Biochemist: The target is the iron-sulfur cluster assembly protein CyaY from Betaproteobacteria: MNESEFLAVAVAVLDAIEVQVDRWYDEQDIDIEGERNGNVLTLSFEDRSQVVINTQAPMQEIWVASRSGGFHYRLQEDGSWFDSRNNKELADALSEIISEQANTGLRVSLS

The starting antibody Fv, numbered sequentially along each chain, is: VH: EVQLQQSGAELVRAGSSVKMSCKASGYTSTDNDMNWVKQRPGQGLEWIGYINLDNDVTKYNEKFKGKTTLTVDKSSSTAYMQLRSLTSEDSAVYFCAREGKSPIGYGFAYWGQGTTLTVSS VL: DISMTQGTSSLSARLGDRVTISCRASQDIYKAVNWYQQKPDGTVSLLIYYASKLHSGVPSRFSGSGSGTDYSLTISTLEQEDIATYFCQQSLLSSETFGGGTKLEIK

The two are predicted to dock like this:
């Protein structure tokens, strides 16, 4: 996959997360603020913790940094993003991280 | 008010394949994933996976990968589930179900009537 | 994956009793739990979503509660039509899993 094709797919993932965070705030009064700067999406939580999600075109990965660590996700043939070191799919990992930091159940869907 | 109509009961031989359907009608534009659930006689509910009725994206419970294929006919809003290499363990009622609308998630608010599959040796 | 445990597989109670059915998750699910009723004819219906929110059309005698790993479904005044099997389900992760079910009988 060339860099342009990768960025299109990866940016769509960041867009999907941003849309969901905005809906949680607007419709359910969930206090998570998303700030987007190009290929970086930063989620800020009520307790001042953050989740930073960015694209890494040279590596062809999406990277997630949270208070529990940094994680790297590679695009699979089935369209999912997978962290082979931790055996975790991106949407499930974000669901766990965001829910813990927001102290409420929030499921991320990337489909 | 979504309505889910499933295909009729099936009696099939072990080793063969079967394909059952779930037709959605009266749908809204908000939740387009069709979920599938297995229930063996006298046992609990087991989530199989889903298929999105618009874009064909699938997600499978790891236990059912290799056993199950989900497909959709978008023109008729009909989802299909194919089970292959049938054994007696596949004898069960199979439900389709759809989530209610909510940005934070909802339960399966809409269920089909179930399709009973009996696998004979 | 997240497993859901209903420690009681069968429960008998009298009409008018208050009945509580328990469910435990293998990890914190932050109230991402739903409850279902399956009637003896096989019909499955949603009762409660997001731990405590009542689905439309469900009688007010049903309620849900809990936090962390421990959740419960309560029927305040048991009625004949409540003969059914009750299932909890986690909806935090995409691989949604059900508890084993609790069969409720009226004695």
């Amino acid at each position: 996959m060339n860099e342009s094709e990768f960025l299109a797919v990866a940016v769509a993932v960041l867009d999907a997360i941003e849309v969901q965070v905005d809906r949680w705030y607007d419709e359910q009064d969930i206090d998570i603020e998303g700030e987007r700067n190009g290929n970086v999406l930063t989620l800020s939580f009520e307790d001042r913790s953050q989740v930073v999600i960015n694209t890494q075109a040279p590596m062809q990965e999406i990277w997630v940094a949270s208070r529990s660590g940094g994680f790297h996700y590679r695009l699979q043939e089935d369209g999912s993003w997978f962290d082979s070191r931790n055996n975790k799919e991106l949407a499930d990992a974000l669901s766990e991280i965001i829910s813990e930091q927001a102290n409420t159940g929030l499921r991320v869907s990337l489909s | 008010e979504v309505q889910l109509q499933q295909s009729g009961a099936e009696l099939v031989r072990a080793g063969s394949s079967v394909k059952m359907s779930c037709k959605a009608s009266g749908y809204t534009s908000t939740d387009n994933d069709m979920n599938w659930v297995k229930q063996r006689p006298g046992q609990g509910l087991e989530w199989i996976g889903y298929i999105n009725l618009d874009n064909d994206v699938t997600k499978y419970n790891e236990k059912f990968k290799g056993k199950t294929t989900l497909t959709v006919d978008k023109s008729s809003s009909t989802a299909y589930m194919q089970l292959r290499s049938l054994t007696s363990e596949d004898s069960a009622v199979y439900f389709c179900a759809r989530e209610g609308k909510s940005p934070i998630g909802y339960g399966f608010a809409y269920w089909g009537q179930g399709t009973t599959l009996t696998v004979s040796s | 994956d997240i497993s859901m445990t209903q420690g009681t597989s069968s429960l008998s109670a009298r009409l008018g009793d208050r009945v509580t059915i328990s469910c435990r998750a293998s990890q914190d699910i932050y109230k991402a739990v739903n409850w279902y009723q399956q009637k003896p004819d096989g019909t499955v219906s949603l009762l409660i979503y997001y731990a405590s929110k009542l689905h439309s059309g469900v009688p007010s005698r049903f309620s849900g509660s809990g936090s962390g790993t421990d959740y419960s479904l309560t029927i305040s005044t048991l009625e004949q039509e409540d003969i059914a099997t009750y299932f909890c389900q986690q909806s935090l992760l995409s691989s949604e899993t059900f508890g084993g079910g609790t069969k409720l009988e009226i004695k």

Structural biologist: All structures and binding changes here are computed predictions, with no measurements to confirm them.

Biochemist: Should heavy-chain I104S plus light-chain A32Q+S91K go into the affinity-maturation round?

Structural biologist: No; predicted binding falls sharply. Originally, heavy-chain Ile104 in CDR-H3 rests against target Gln28 and Leu106, light-chain Ala32 grazes target Gly105, and the light-chain Ser91 backbone hydrogen-bonds to target Arg107. The mutant has no reliable modelled arrangement. Lysine might repel that arginine, but the substitutions cannot be judged separately.

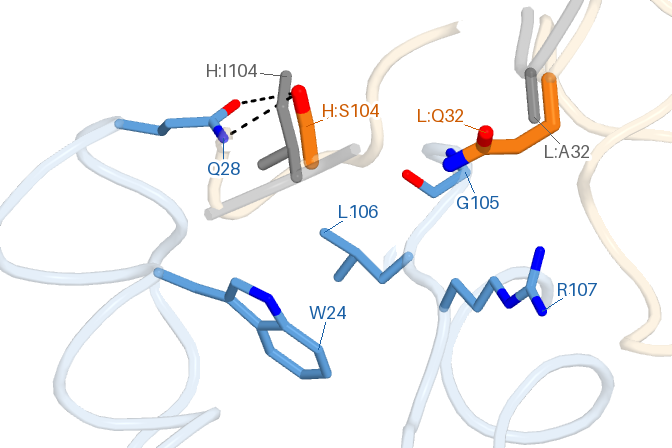
Heavy-chain I104S and light-chain A32Q near target Gln28, Gly105 and Leu106, with old side chains gray, new ones orange and target residues blue. In every panel, a dashed line is a polar contact in that particular model; the discussion ignores those that don't recur across predictions.

Biochemist: Would light-chain Y30T be a step backward?

Structural biologist: Yes, predicted binding worsens greatly. Tyr30 in CDR-L1 lies across target Ser99, Glu100, Asn103 and Thr104, with a backbone-to-backbone hydrogen bond to target Gly105. The threonine mutant cannot be placed confidently, suggesting that the broad ring helps seat the antibody.

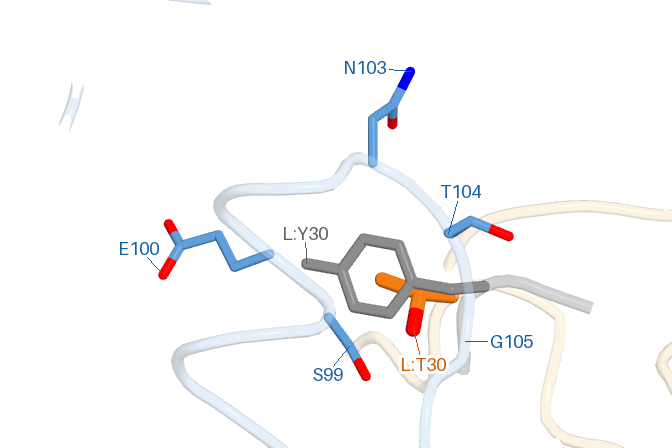
Light-chain Y30T with target Ser99, Glu100, Asn103, Thr104 and Gly105.

Biochemist: Is heavy-chain E99D+I104S plus light-chain L92Y expected to enhance or reduce affinity?

Structural biologist: It is expected to reduce it severely, and no dependable complex emerges. Heavy-chain Glu99 starts with a salt bridge to target Arg107, and light-chain Leu92 sits against target Gly105. Aspartate's shorter reach, serine's smaller surface or tyrosine's bulk could each contribute.

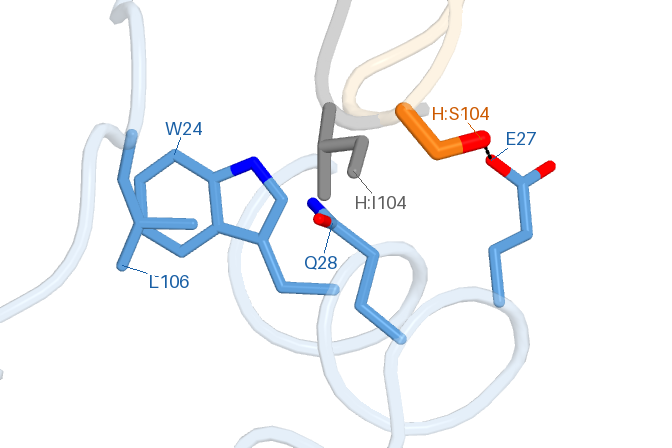
Heavy-chain I104S with target Trp24, Glu27, Gln28 and Leu106.

Biochemist: Does light-chain A32L belong in the maturation round?

Structural biologist: Yes; it is predicted to boost binding and becomes the best design so far. Where alanine only brushes target Gly105, leucine fits against it, plausibly filling space beside a residue with no side chain. Light-chain Leu92 also gains contact with target Ser95 and Glu96, although heavy-chain Val57 leaves target Ser111 and light-chain Tyr30 leaves target Asn103.

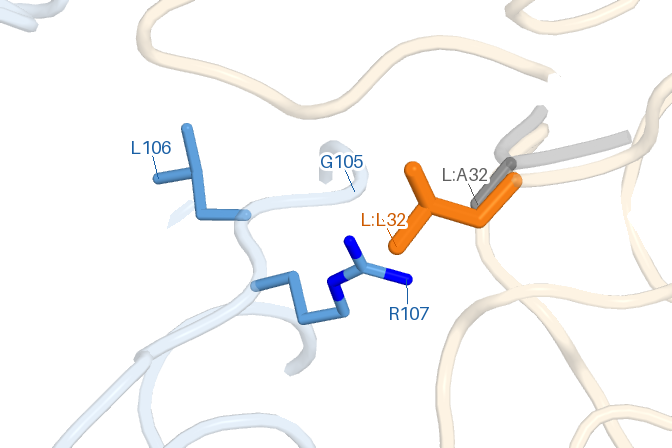
Light-chain A32L with target Gly105, Leu106 and Arg107.

Biochemist: Would light-chain L93G set this binder back?

Structural biologist: Yes, modelled binding weakens. Leu93 in CDR-L3 covers Asp92 and Glu96 on a target helix, whereas glycine scarcely reaches that aspartate. Even charged residues offer carbon surface to pack against, and giving that up probably costs the mutant.

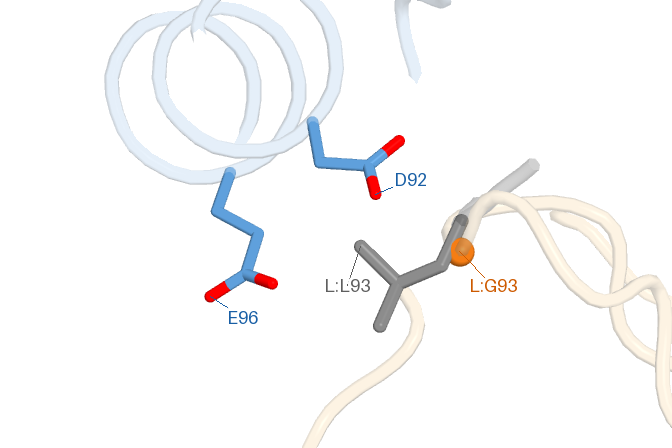
Light-chain L93G with target Asp92 and Glu96.

Biochemist: Is heavy-chain V57I expected to raise or lower affinity?

Structural biologist: Neither is expected, so valine stays. The longer isoleucine in CDR-H2 regains contact with target Ser111, and heavy-chain Asp33 adds a hydrogen bond there. That serine ends the chain shown and may be too mobile to offer much.

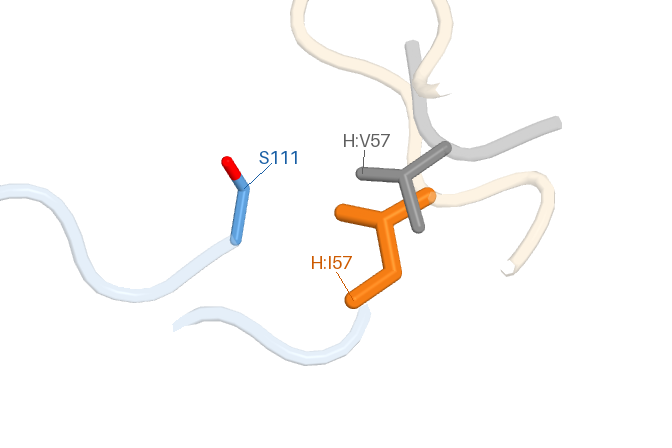
Heavy-chain V57I with target Ser111.

Biochemist: Should light-chain S91W go forward?

Structural biologist: No; it is predicted to undermine binding. Tryptophan lies against target Arg107, but the backbone hydrogen bond from this CDR-L3 position disappears, as does light-chain Tyr30's contact with target Thr104. Aromatic rings often suit arginine, yet this one may push the partners out of alignment.

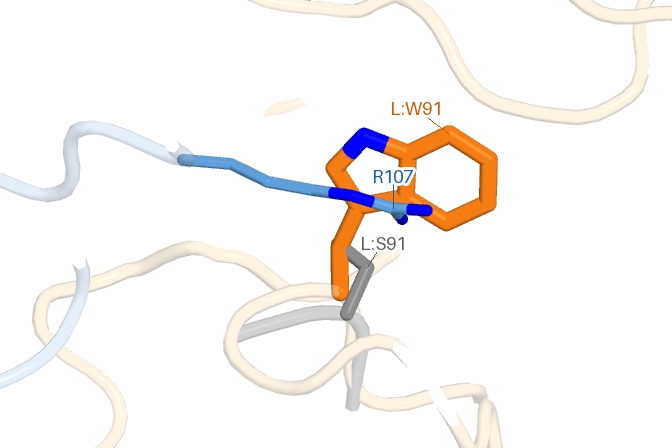
Light-chain S91W with target Arg107.

Biochemist: Would heavy-chain P103F plus light-chain Y30Q+L32Q be a step backward?

Structural biologist: Yes, a large one by prediction, with no trustworthy bound structure. Heavy-chain Pro103 normally nestles against target Arg23, Glu27 and Gln28, its backbone hydrogen-bonding to target Trp24. The mutant replaces it along with both CDR-L1 side chains by the target's Gly105 loop, so blame is hard to assign.

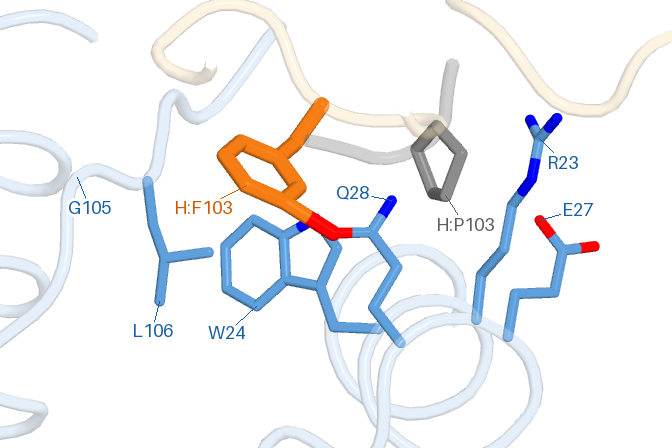
Heavy-chain P103F with target Arg23, Trp24, Glu27 and Gln28.

Biochemist: Is heavy-chain I104P plus light-chain Y30I+S94T likely to be enhancing or reducing?

Structural biologist: It is expected to be strongly reducing, and its placement is uncertain. The substitutions affect heavy-chain Ile104 against target Gln28, light-chain Ser94, whose backbone and side chain hydrogen-bond to target Asp92, and light-chain Tyr30. Removing that ring could suffice, judging from Y30T, though this mutant doesn't isolate it.

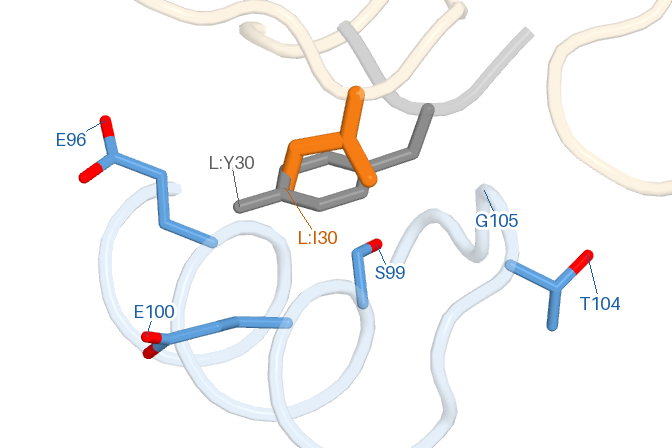
Light-chain Y30I with target Ser99, Glu100, Thr104 and Gly105.

Biochemist: Should heavy-chain N55H plus light-chain Y50S+L92H join the maturation round?

Structural biologist: No; predicted binding suffers badly. Light-chain Tyr50 in CDR-L2 hydrogen-bonds to target Thr104 and the Gly105 backbone, while serine makes no lasting contact. Light-chain Tyr30 also shifts from target Thr104 toward Gly105. Both histidines keep their predecessors' contacts, making Y50S the likeliest cause, though unproven.

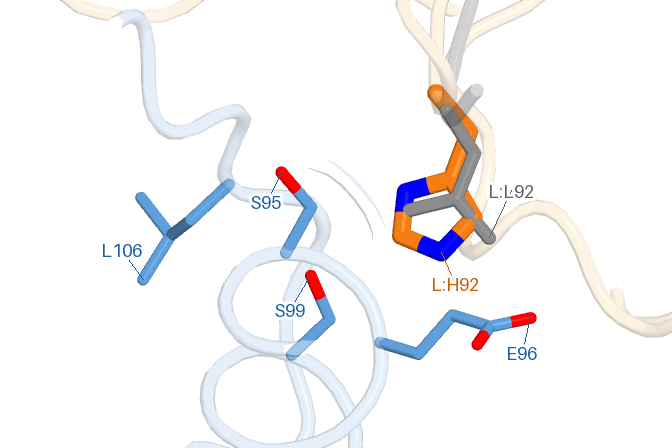
Light-chain L92H with target Ser95, Glu96, Ser99 and Leu106.

Biochemist: Would heavy-chain I104L+G105D+Y106W be a step backward?

Structural biologist: No, it is a predicted step forward, and joins light-chain A32L in the best design so far. In CDR-H3, Leu104 still meets target Gln28, Asp105 makes no persistent contact, and Trp106 reaches target Arg107 and Ser109, where tyrosine had no stable hold.

Heavy-chain Lys59 gains a salt bridge to target Asp92, the heavy-chain Lys101 backbone hydrogen-bonds to target Arg23, and light-chain Glu96 presses closer to target Arg107. Heavy-chain Glu99 loses its salt bridge and Pro103 its hydrogen bond. The larger ring may help, but credit belongs to the set.

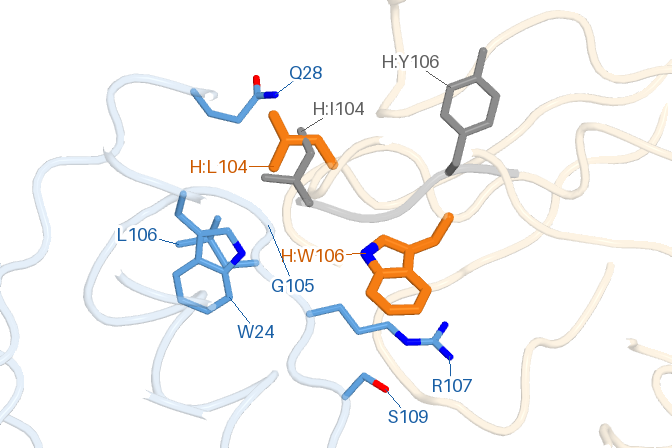
Heavy-chain I104L and Y106W with target Gln28, Leu106, Arg107 and Ser109.

Biochemist: Is heavy-chain E99V+S102D plus light-chain L32I expected to enhance or reduce affinity?

Structural biologist: It is expected to do neither and isn't kept. Heavy-chain position 99 stays disengaged, heavy-chain Asp102 turns a glancing contact with target Gln28 into a hydrogen bond, and light-chain Ile32 covers target Gly105 and Leu106 as leucine does. Reduced packing by light-chain Leu92 and Glu96 may offset any gain.

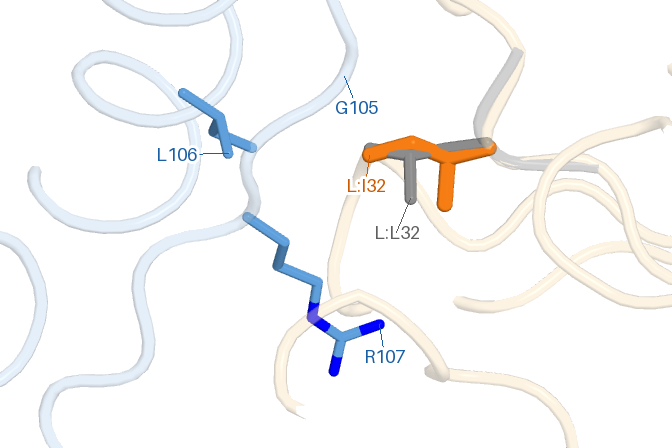
Light-chain L32I with target Gly105, Leu106 and Arg107.

Biochemist: Should heavy-chain P103W+W106N plus light-chain L93R go forward?

Structural biologist: No; modelled binding drops steeply. Heavy-chain Trp103 hydrogen-bonds to target Glu27 and meets Trp24 but leaves Gln28. Heavy-chain Asn106 hydrogen-bonds to target Arg107 but misses Ser109. Light-chain Arg93 forms a salt bridge with target Glu96, yet approaches the like-charged target Lys88. Heavy-chain Lys101 and light-chain Gln27 lose their hydrogen bonds, so the new polar pairings apparently fail to repay the disruption.

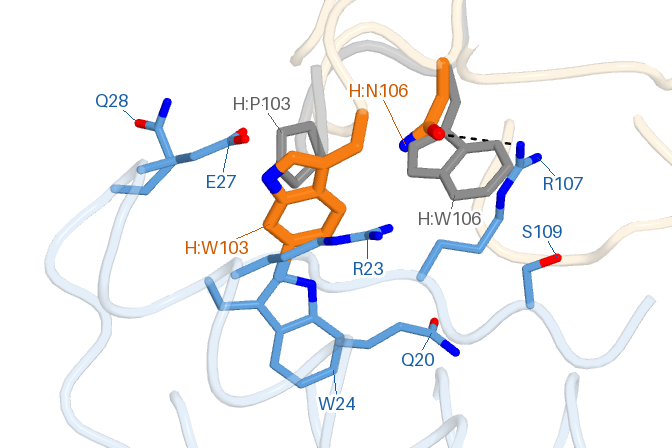
Heavy-chain P103W and W106N with target Arg23, Trp24, Glu27, Arg107 and Ser109.

Biochemist: Would heavy-chain L104P plus light-chain Y30F+L93I set the binder back?

Structural biologist: Yes, predicted binding worsens greatly. Light-chain Phe30 loses target Thr104, while the other replacements keep their partners. Heavy-chain Glu99 recovers its salt bridge, but heavy-chain Lys101 and Pro103 release target Arg23, and heavy-chain Trp106 leaves target Ser109. Proline may distort CDR-H3, or tyrosine's hydroxyl may matter; this mutant cannot say which.

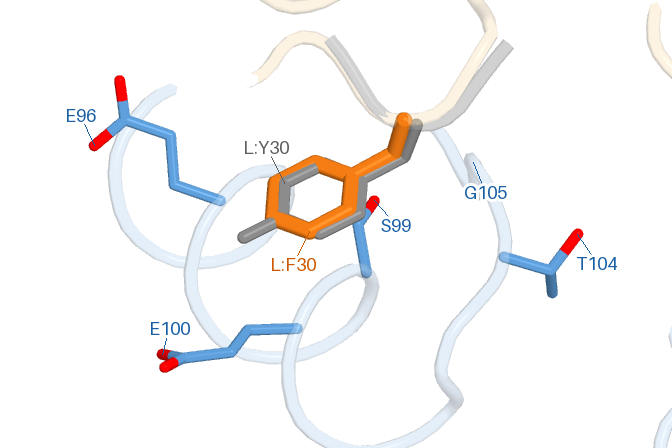
Light-chain Y30F with target Ser99, Glu100, Thr104 and Gly105.

Biochemist: Is light-chain S95P expected to raise or lower affinity?

Structural biologist: It is expected to lower it. Neither side chain steadily engages the target, but neighboring light-chain Ser94 loses its side-chain hydrogen bond to target Asp92, and light-chain Leu92 leaves target Glu96. Proline's restricted backbone probably reshapes CDR-L3.

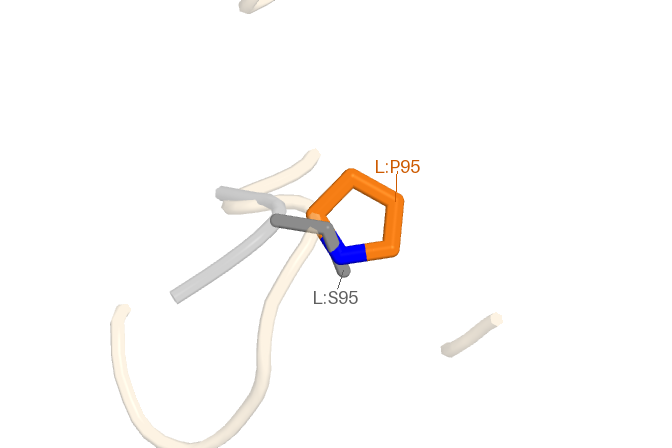
Light-chain S95P, with no target residue close enough to be drawn.

Biochemist: Should light-chain E96Y go into the maturation round?

Structural biologist: It is optional; predicted binding is about the same, and glutamate stays. Tyrosine still lies against target Arg107, trading the salt bridge for a hydrogen bond, while heavy-chain Lys101 loses its bond to target Arg23. A negative charge seems dispensable here.

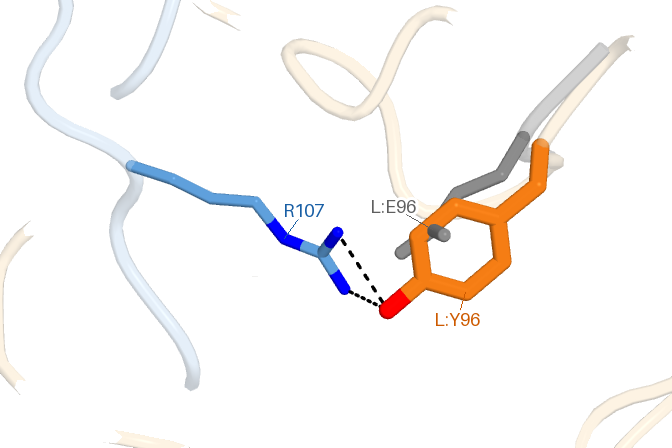
Light-chain E96Y with target Arg107.

Biochemist: Which design comes out best overall?

Structural biologist: The one with light-chain A32L and heavy-chain I104L+G105D+Y106W, which has a confidently modelled interface and is predicted to bind far better than the start: VH: EVQLQQSGAELVRAGSSVKMSCKASGYTSTDNDMNWVKQRPGQGLEWIGYINLDNDVTKYNEKFKGKTTLTVDKSSSTAYMQLRSLTSEDSAVYFCAREGKSPLDWGFAYWGQGTTLTVSS VL: DISMTQGTSSLSARLGDRVTISCRASQDIYKLVNWYQQKPDGTVSLLIYYASKLHSGVPSRFSGSGSGTDYSLTISTLEQEDIATYFCQQSLLSSETFGGGTKLEIK

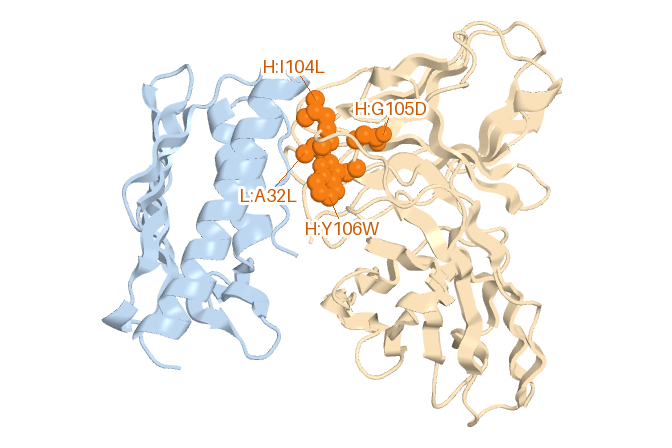
The whole final complex, target pale blue and binder pale orange, with side chains that differ from the start as orange spheres.

Biochemist: What does this target want from a binder?

Structural biologist: Around the target's Thr104 to Leu106 loop, the predictions favor light-chain tyrosines at 30 and, less certainly, 50, with a branched hydrophobic residue at 32. At target Arg107, they favor a small light-chain residue 91 that keeps its backbone hydrogen bond, and glutamate or tyrosine at light-chain 96.

The target's acidic Asp92 and Glu96 suit light-chain Leu93 for packing, Ser94 and Gln27 for hydrogen bonds, and heavy-chain Lys59 for a salt bridge. Heavy-chain Pro103 and Leu104 cover the target helix around Gln28, and heavy-chain Trp106 spans target Arg107 and Ser109, though these were only tested in combinations.

The predictions argue against shrinking light-chain 30 or 93, adding bulk at light-chain 91, or putting proline at light-chain 95. Extra contacts at target Ser111 seem to offer little, and new polar bonds appear a poor trade when they disturb the existing fit.